# Nanobody mutations at the surface of a FERM domain

A tyrosine on a loop of the target, a FERM domain-containing protein, meets both the framework and CDR3 of the starting nanobody. The site also includes an arginine-rich stretch of strands and a group of leucines. All effects on binding described here are estimated from modeled structures, and none has been tested experimentally.

Target sequence: MLSRFMSGSLRNLEREYNCTVRLLDDSEYTCTIQRDAKGQYLFDLICHHLNLLEKDYFGIRYVDPDKQRHWLGFTKCIAKQMKSQPPFTMCLRVKFYPPDPAALKEEITRCL

Starting nanobody: QLQLQESGPGLVKPSETLSLTCTVSGGPVIGSLVIVGWIRQPPGKGLEWIGHIYKKGDTEYNPSLENRVTISVDTSKNQFSLKLSSVTAADTAVYYCARLSLSPSNQKPNEVRGQGTLVTVSS

Backbone model:
């Protein structure tokens, strides 16, 4: 009996993962990442999408299977650090609010 | 013209809960691309970030305070609040409320801050 079952592409499921990142305006940014993509890759996609200027104040939050909140490590593999199954869901968040606006101007000066 | 005004007791006894309210006028307290939160300045020291809250209700707190801090929003009154439990003399400071809106084009912050209110923790 020939099956009508469509063969799924096992290679796509093993190589690429779907990611959803909830942005600060509650919209969603969706993309696919390679299995071994690092956090920096995803953050760079978000920064480009949003035209972020003050990148150091932002991070990506995720929740592990034990319901503990973490900041996504940029030098680490996304899939390994999250310890969860795809599809991955995350949030863009402000890490801290700088209380002194003059500190932002000093960062620009230091880069010169 | 958006304005923020802190209110609450200026004197709190040790071990009690410090409770402040910020009233927002001239615009909504919270919204898309908006966070609201609290900053303090202890006498003779720099400004210290306490924490902030998003429209969805999730928070980010200063790790040094997070076990004692609750920030909440009341949209019906256009207000947000700070509760800091188990206070000591080290919690004596000028407390400021702040509202940060982010530009849609590049997420650049624009802050409006209250004028501040002194809270003294004393027996």
């Amino acid at each position: 009996m020939l099956s009508r079952f469509m063969s799924g592409s096992l290679r796509n499921l093993e190589r690429e993962y779907n990611c959803t990142v909830r942005l600060l305006d509650d919209s969603e940014y969706t993309c696919t990442i390679q299995r071994d993509a690092k956090g920096q890759y995803l953050f760079d996609l978000i920064c480009h999408h949003l035209n972020l200027l003050e990148k150091d104040y932002f991070g990506i939050r995720y929740v592990d299977p034990d319901k503990q909140r973490h900041w996504l490590g940029f030098t680490k593999c996304i899939a390994k650090q999250m310890k969860s199954q795809p599809p991955f869901t995350m949030c863009l968040r402000v890490k801290f609010y700088p209380p002194d606006p003059a500190a932002l101007k000093e960062e620009i000066t230091r880069c010169l | 013209q958006l304005q923020l005004q802190e209110s609450g007791p200026g004197l709190v006894k040790p071990s009690e809960t410090l409770s402040l309210t910020c009233t927002v006028s001239g615009g909504p307290v919270i919204g898309s691309l908006v966070i609201v939160g609290w900053i303090r300045q202890p006498p003779g020291k720099g400004l210290e970030w306490i924490g902030h809250i998003y429209k969805k209700g999730d928070t980010e707190y200063n790790p040094s305070l997070e076990n004692r801090v609750t920030i909440s929003v009341d949209t019906s009154k256009n207000q947000f609040s700070l509760k800091l439990s188990s206070v000591t003399a080290a919690d004596t400071a000028v407390y400021y409320c702040a509202r940060l809106s982010l530009s849609p084009s590049n997420q650049k912050p624009n802050e409006v801050r209250g004028q501040g209110t002194l809270v003294t923790v004393s027996s």

That tyrosine is target Y97, with numbering running sequentially along each chain rather than following an antibody scheme. Each step is made from, and compared with, the parent sequence, meaning the best design so far.

## Step 1: S to Y at position 32

Mutating S to Y at position 32 in CDR1 gives a large predicted loss. S32 only grazes target D25, and the mutant cannot be placed reliably on the target. The ring may be too bulky here, and it is discarded.

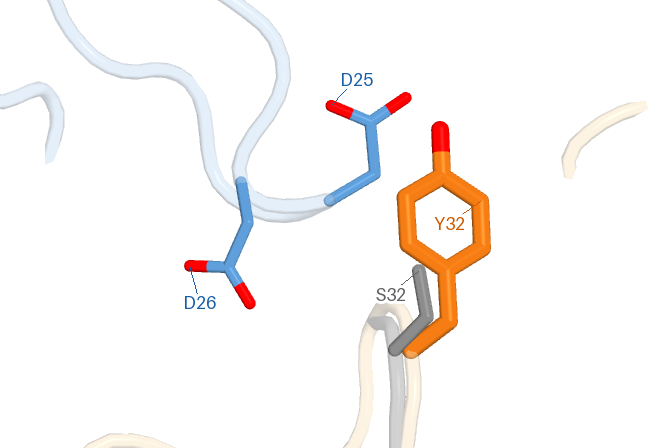
S to Y at position 32, overlaid on the parent pose, with the old side chain gray, the new one orange, and target D25 and D26 blue. Only one of the repeated predictions is pictured each time, with dashes for its possible hydrogen bonds; the text follows the consensus of the predictions, so the two can differ.

## Step 2: H to E at position 52, Y to Q at position 54

With H to E at position 52 and Y to Q at position 54, predicted binding is far weaker. Both original CDR2 residues hydrogen-bond to the backbone of target V94, while H52 rests against target V94 and F96, and Y54 against target R93. No dependable pose emerges without these rings, so both stay, though their separate contributions are unknown.

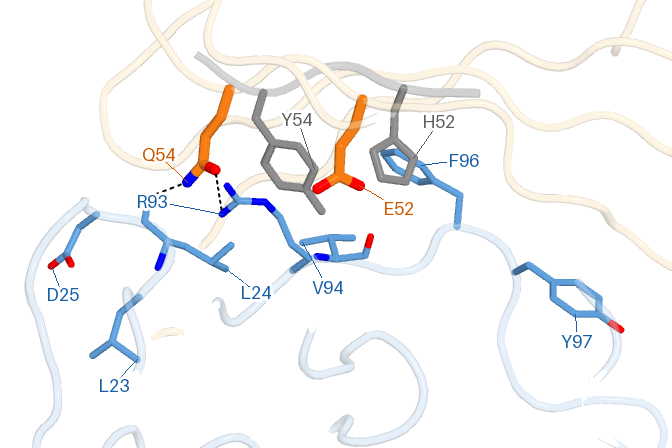
H to E at position 52 and Y to Q at position 54, with target R93, V94 and F96.

## Step 3: L to V at position 100

Changing L to V at position 100 in CDR3 is expected to hurt badly. L100 leans on target Y97, whereas the mutant has no convincing pose. Valine may be too short to reach the ring, and leucine stays.

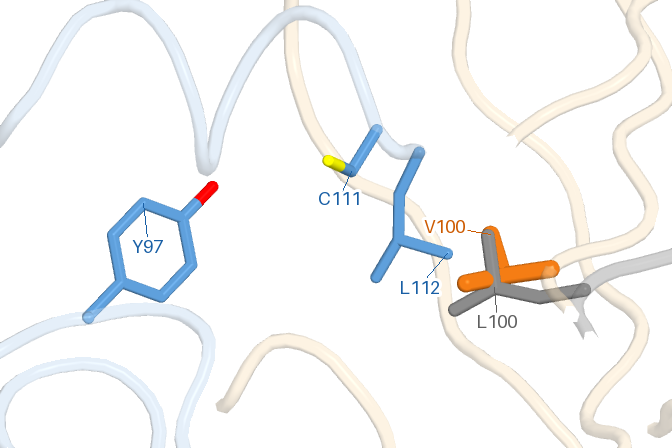
L to V at position 100, near target Y97.

## Step 4: S to F at position 105

S to F at position 105 in CDR3 sharply reduces predicted binding and is dropped. Serine merely brushes target L50 and N51, and the mutant yields no trustworthy pose, so contacts leave the loss unexplained.

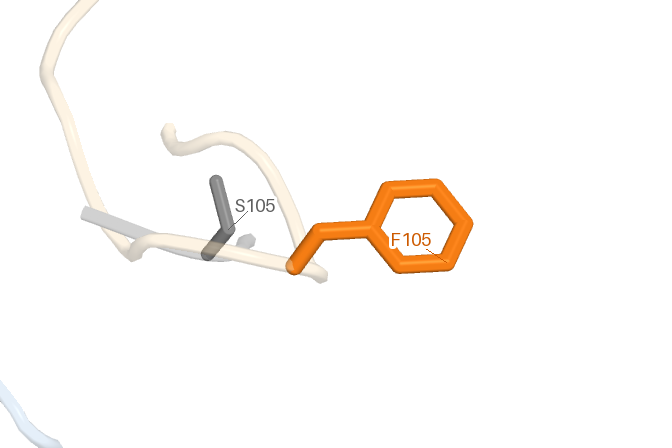
S to F at position 105, with no target residue near enough to draw.

## Step 5: K to R at position 56, E to W at position 60

Pairing K to R at position 56 with E to W at position 60 is far inferior by the score. K56 touches target D26 near the like-charged R22, while E60 forms salt bridges with target R61 and R69 and contacts W71. The mutant lacks a reliable pose and is set aside. Lost charge pairing is a plausible cause, but neither mutation is isolated.

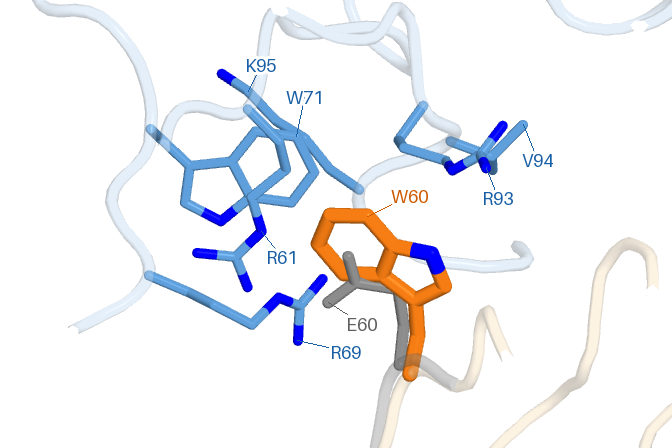
E to W at position 60, overlaid on the parent pose, with target R61, R69 and W71.

## Step 6: Y to W at position 54

A large predicted loss follows Y to W at position 54. Tyrosine lies against target R93 and hydrogen-bonds to the V94 backbone, but the tryptophan mutant finds no credible placement. The larger ring probably cannot reproduce that geometry, so Y54 remains.

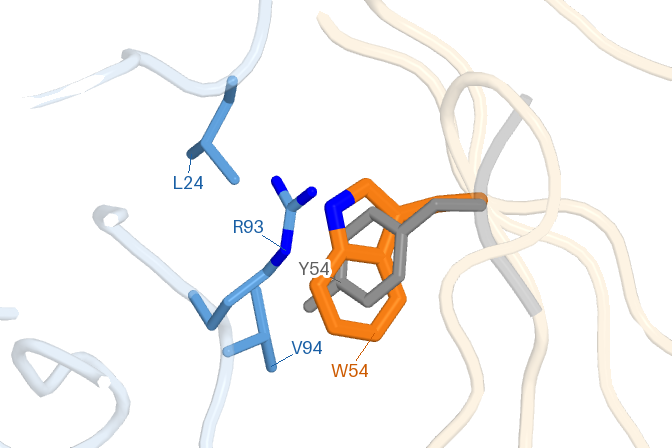
Y to W at position 54, overlaid on the parent pose, with target L24, R93 and V94.

## Step 7: Q to Y at position 107

With Q to Y at position 107 in CDR3, predicted binding is stronger. Glutamine contacts target L50 and L52; tyrosine keeps these and also reaches L24, F58 and L92. An aromatic ring appears to fill this hydrophobic pocket better than a flexible amide. This mutant becomes the parent sequence.

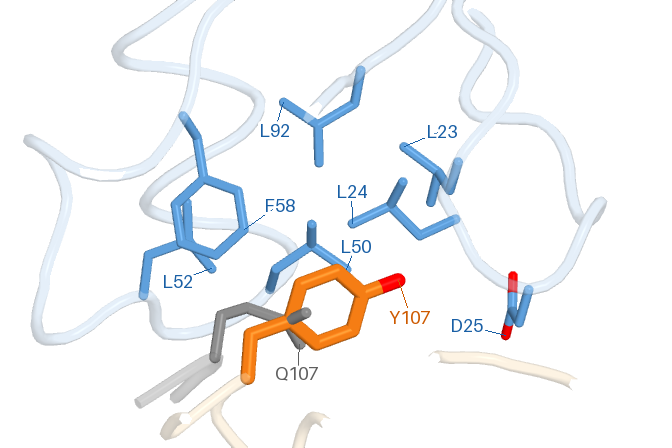
Q to Y at position 107, among target L24, L50, L52, F58 and L92.

## Step 8: Y to Q at position 54, E to W at position 60

Y to Q at position 54 plus E to W at position 60 reduces predicted binding. Q54 preserves the hydrogen bond to target V94 but loses tyrosine's contact with L24. W60 meets target W71 and K95, hydrogen-bonding to the latter's backbone, but forfeits the bridges to R61 and R69. The new contacts, including a salt bridge from binder K55 to target D26, apparently fail to compensate. Neither mutation is kept.

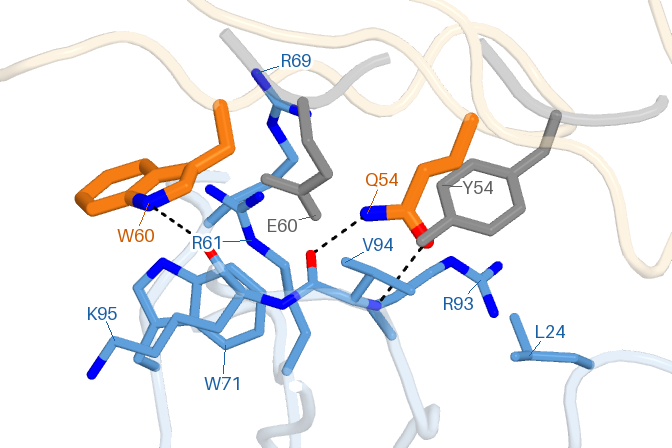
Y to Q at position 54 and E to W at position 60, with target R61, R69, V94 and K95.

## Step 9: S to N at position 32, E to H at position 111

S to N at position 32 with E to H at position 111 leaves predicted binding essentially unchanged. N32 settles against target D25, which serine only skims, and position 111 trades target Y97 for F96. Binder I35 and H52 lose their packing with target V94, perhaps offsetting any benefit. The parent sequence stands.

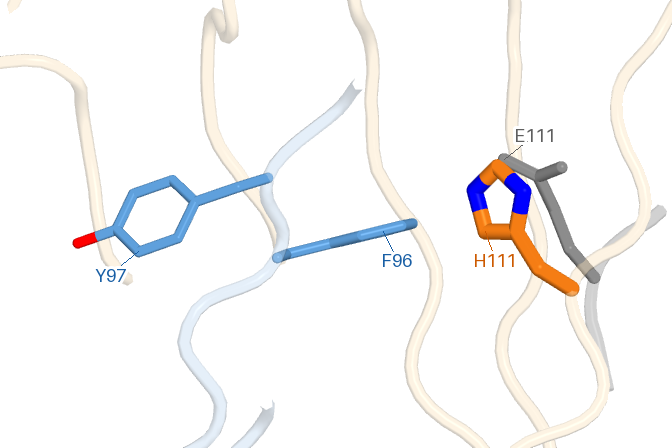
E to H at position 111, beside target F96 and Y97.

## Step 10: I to L at position 35, L to I at position 100

Together, I to L at position 35 and L to I at position 100 bring a predicted gain. Position 35 keeps target V94 but releases Y97, which position 100 still touches. Binder Y107 gains a hydrogen bond to the backbone of target L24. Altered branching may let the loops seat better, though neither mutation can be credited alone. Both enter the parent sequence.

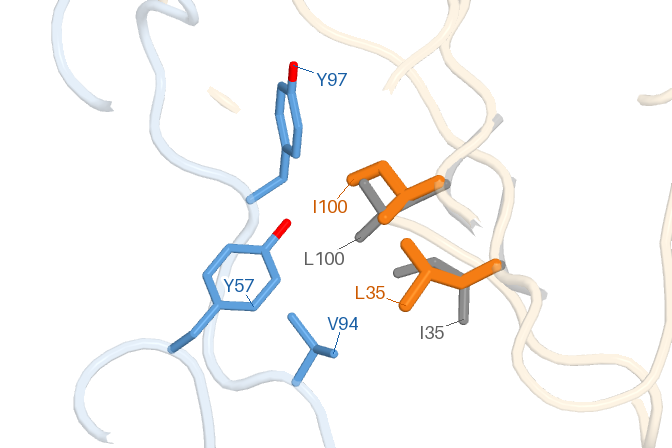
I to L at position 35 and L to I at position 100, with target Y57, V94 and Y97.

## Step 11: K to S at position 56

K to S at position 56 is about level by the score. Lysine rests on target D26, while serine scarcely reaches R22, D26 or R93, and binder Y107 loses its hydrogen bond. The lysine seems dispensable, but the mutation is not adopted.

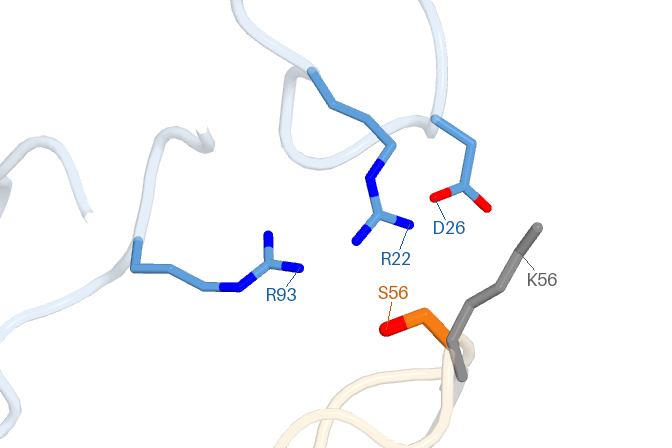
K to S at position 56, near target R22, D26 and R93.

## Step 12: S to G at position 105, Y to G at position 107

Combining S to G at position 105 with Y to G at position 107 makes predicted binding much weaker. S105 contributes little contact, but Y107 occupies the target's hydrophobic pocket, and the mutant has no reliable pose. Glycines would likely empty the pocket and loosen CDR3. Both are rejected.

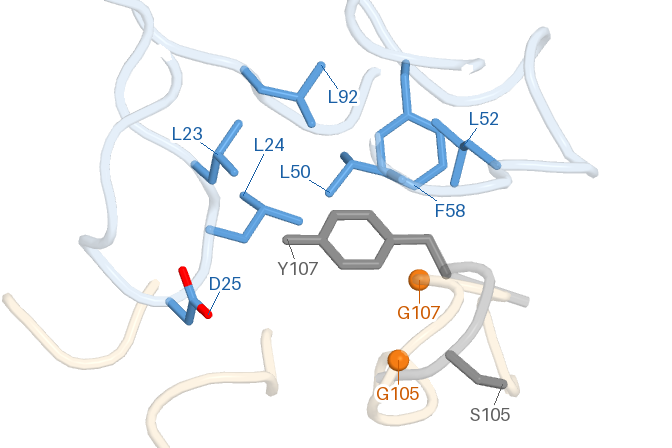
S to G at position 105 and Y to G at position 107, with target L24, L50, F58 and L92.

## Step 13: T to Q at position 59, Y to V at position 107

T to Q at position 59 with Y to V at position 107 is expected to hurt greatly. Position 59 keeps its backbone hydrogen bond to target R69, but V107 reaches only L52 in the target pocket. The pose shifts, and binder Y54 moves its hydrogen bond from target V94 to L24. An underfilled pocket is the likelier cause, and the pair is dropped.

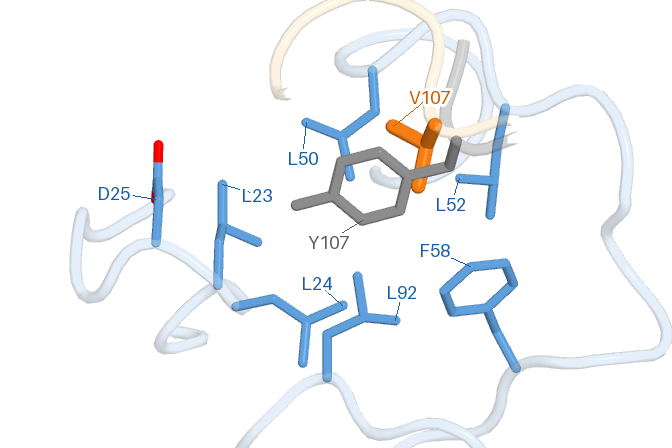
Y to V at position 107, with target L24, L52, F58 and L92.

## Step 14: T to W at position 59

Predicted binding holds steady after T to W at position 59. The backbone hydrogen bond to target R69 persists, as expected of a bond that needs no particular side chain. Added packing against R69 brings no clear benefit, so threonine stays.

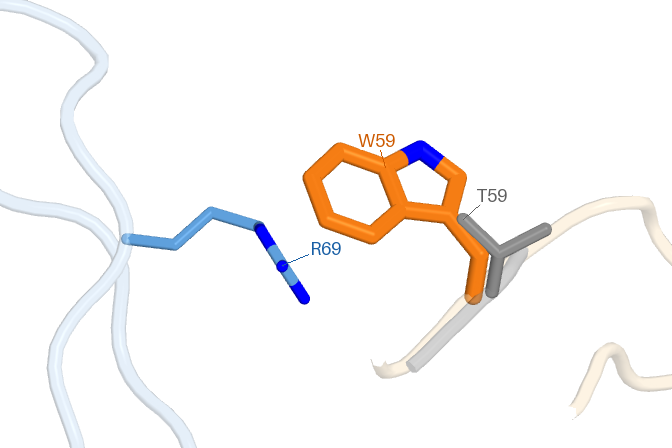
T to W at position 59, beside target R69.

## Step 15: E to V at position 111

E to V at position 111 produces no clear predicted gain or loss. Glutamate touches and hydrogen-bonds to target Y97, whereas valine contacts target E107. Binder H52 and Y107 also lose hydrogen bonds, so the contacts do not readily explain the tie. Valine is not carried forward.

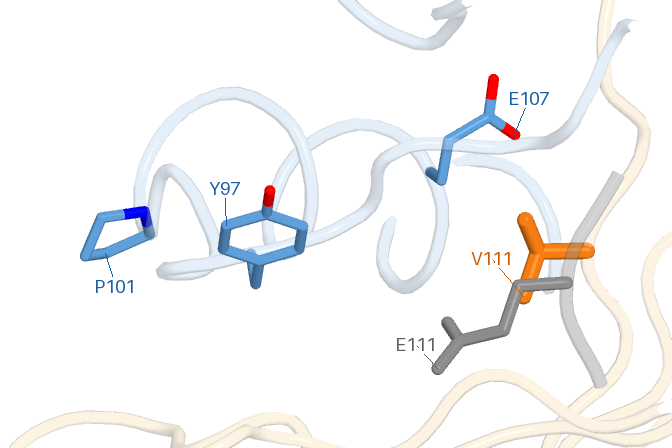
E to V at position 111, with target Y97, P101 and E107.

## Step 16: E to D at position 111

After E to D at position 111, predicted binding is about unchanged. The shorter acid loses target Y97 and finds no lasting partner, suggesting that glutamate's hydrogen bond adds little. The parent sequence is retained.

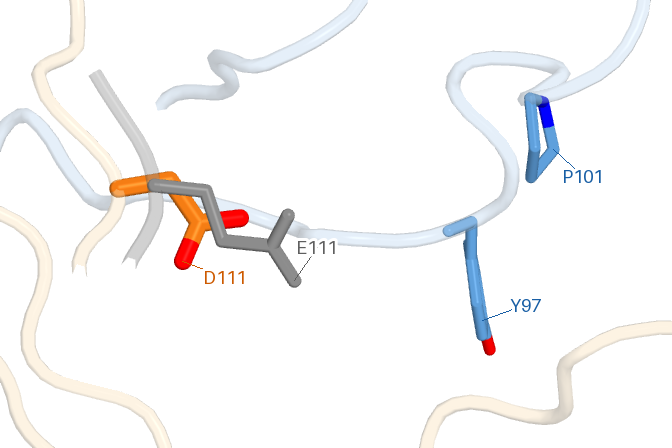
E to D at position 111, with target Y97 and P101.

## Step 17: S to Y at position 32, S to W at position 105

The combination of S to Y at position 32 and S to W at position 105 is far inferior by the score. Y32 presses closer to target D25, while W105, like serine, only skims L50 and N51. Binder H52 loses target F96, and binder Y107 its hydrogen bond. Bulk at the rim may disturb the seating, though these modest changes hardly explain so large a loss. Both serines stay.

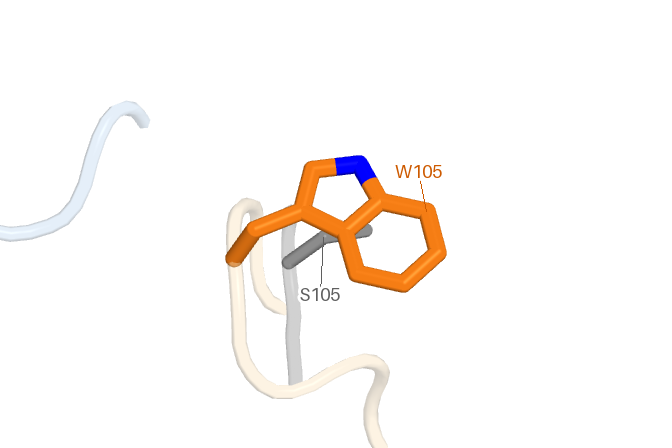
S to W at position 105, with no target residue close enough to show.

## The resulting design and what the target favors

The best design carries Q to Y at position 107, I to L at position 35 and L to I at position 100. Its predicted binding is far stronger than that of the start, and its interface is modeled with moderate confidence.

Final nanobody: QLQLQESGPGLVKPSETLSLTCTVSGGPVIGSLVLVGWIRQPPGKGLEWIGHIYKKGDTEYNPSLENRVTISVDTSKNQFSLKLSSVTAADTAVYYCARISLSPSNYKPNEVRGQGTLVTVSS

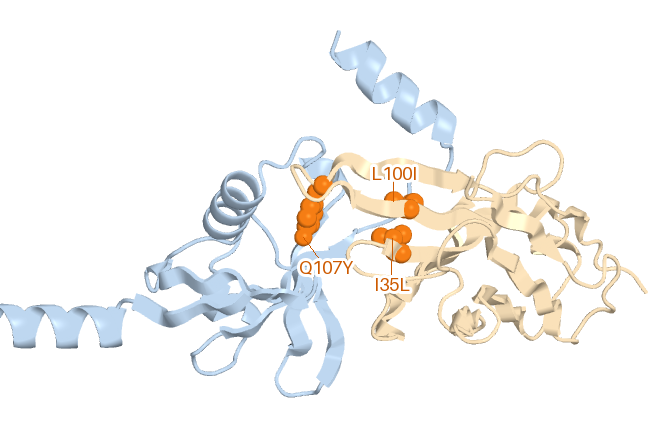
The whole final complex, with the target pale blue, the binder pale orange, and side chains that differ from the start as orange spheres.

The predictions favor tyrosine at binder position 107, filling the pocket of target L24, L50, L52, F58 and L92 better than glutamine and probably much better than valine or glycine. They also favor binder L35 and I100 as a pair, giving aliphatic cover to target V94 and Y97.

In CDR2, they favor keeping H52 and Y54, rings that combine packing with hydrogen bonds to the target V94 backbone, and E60 opposite target R61 and R69. The evidence for positions 52 and 60 comes only from paired mutations.

Binder positions 56, 59 and 111 tolerate the single mutations tried, without predicted gain. The models argue against valine at position 100, tryptophan at position 54, and large aromatics at positions 32 and 105, where a lightly touching serine does not necessarily mean room for more.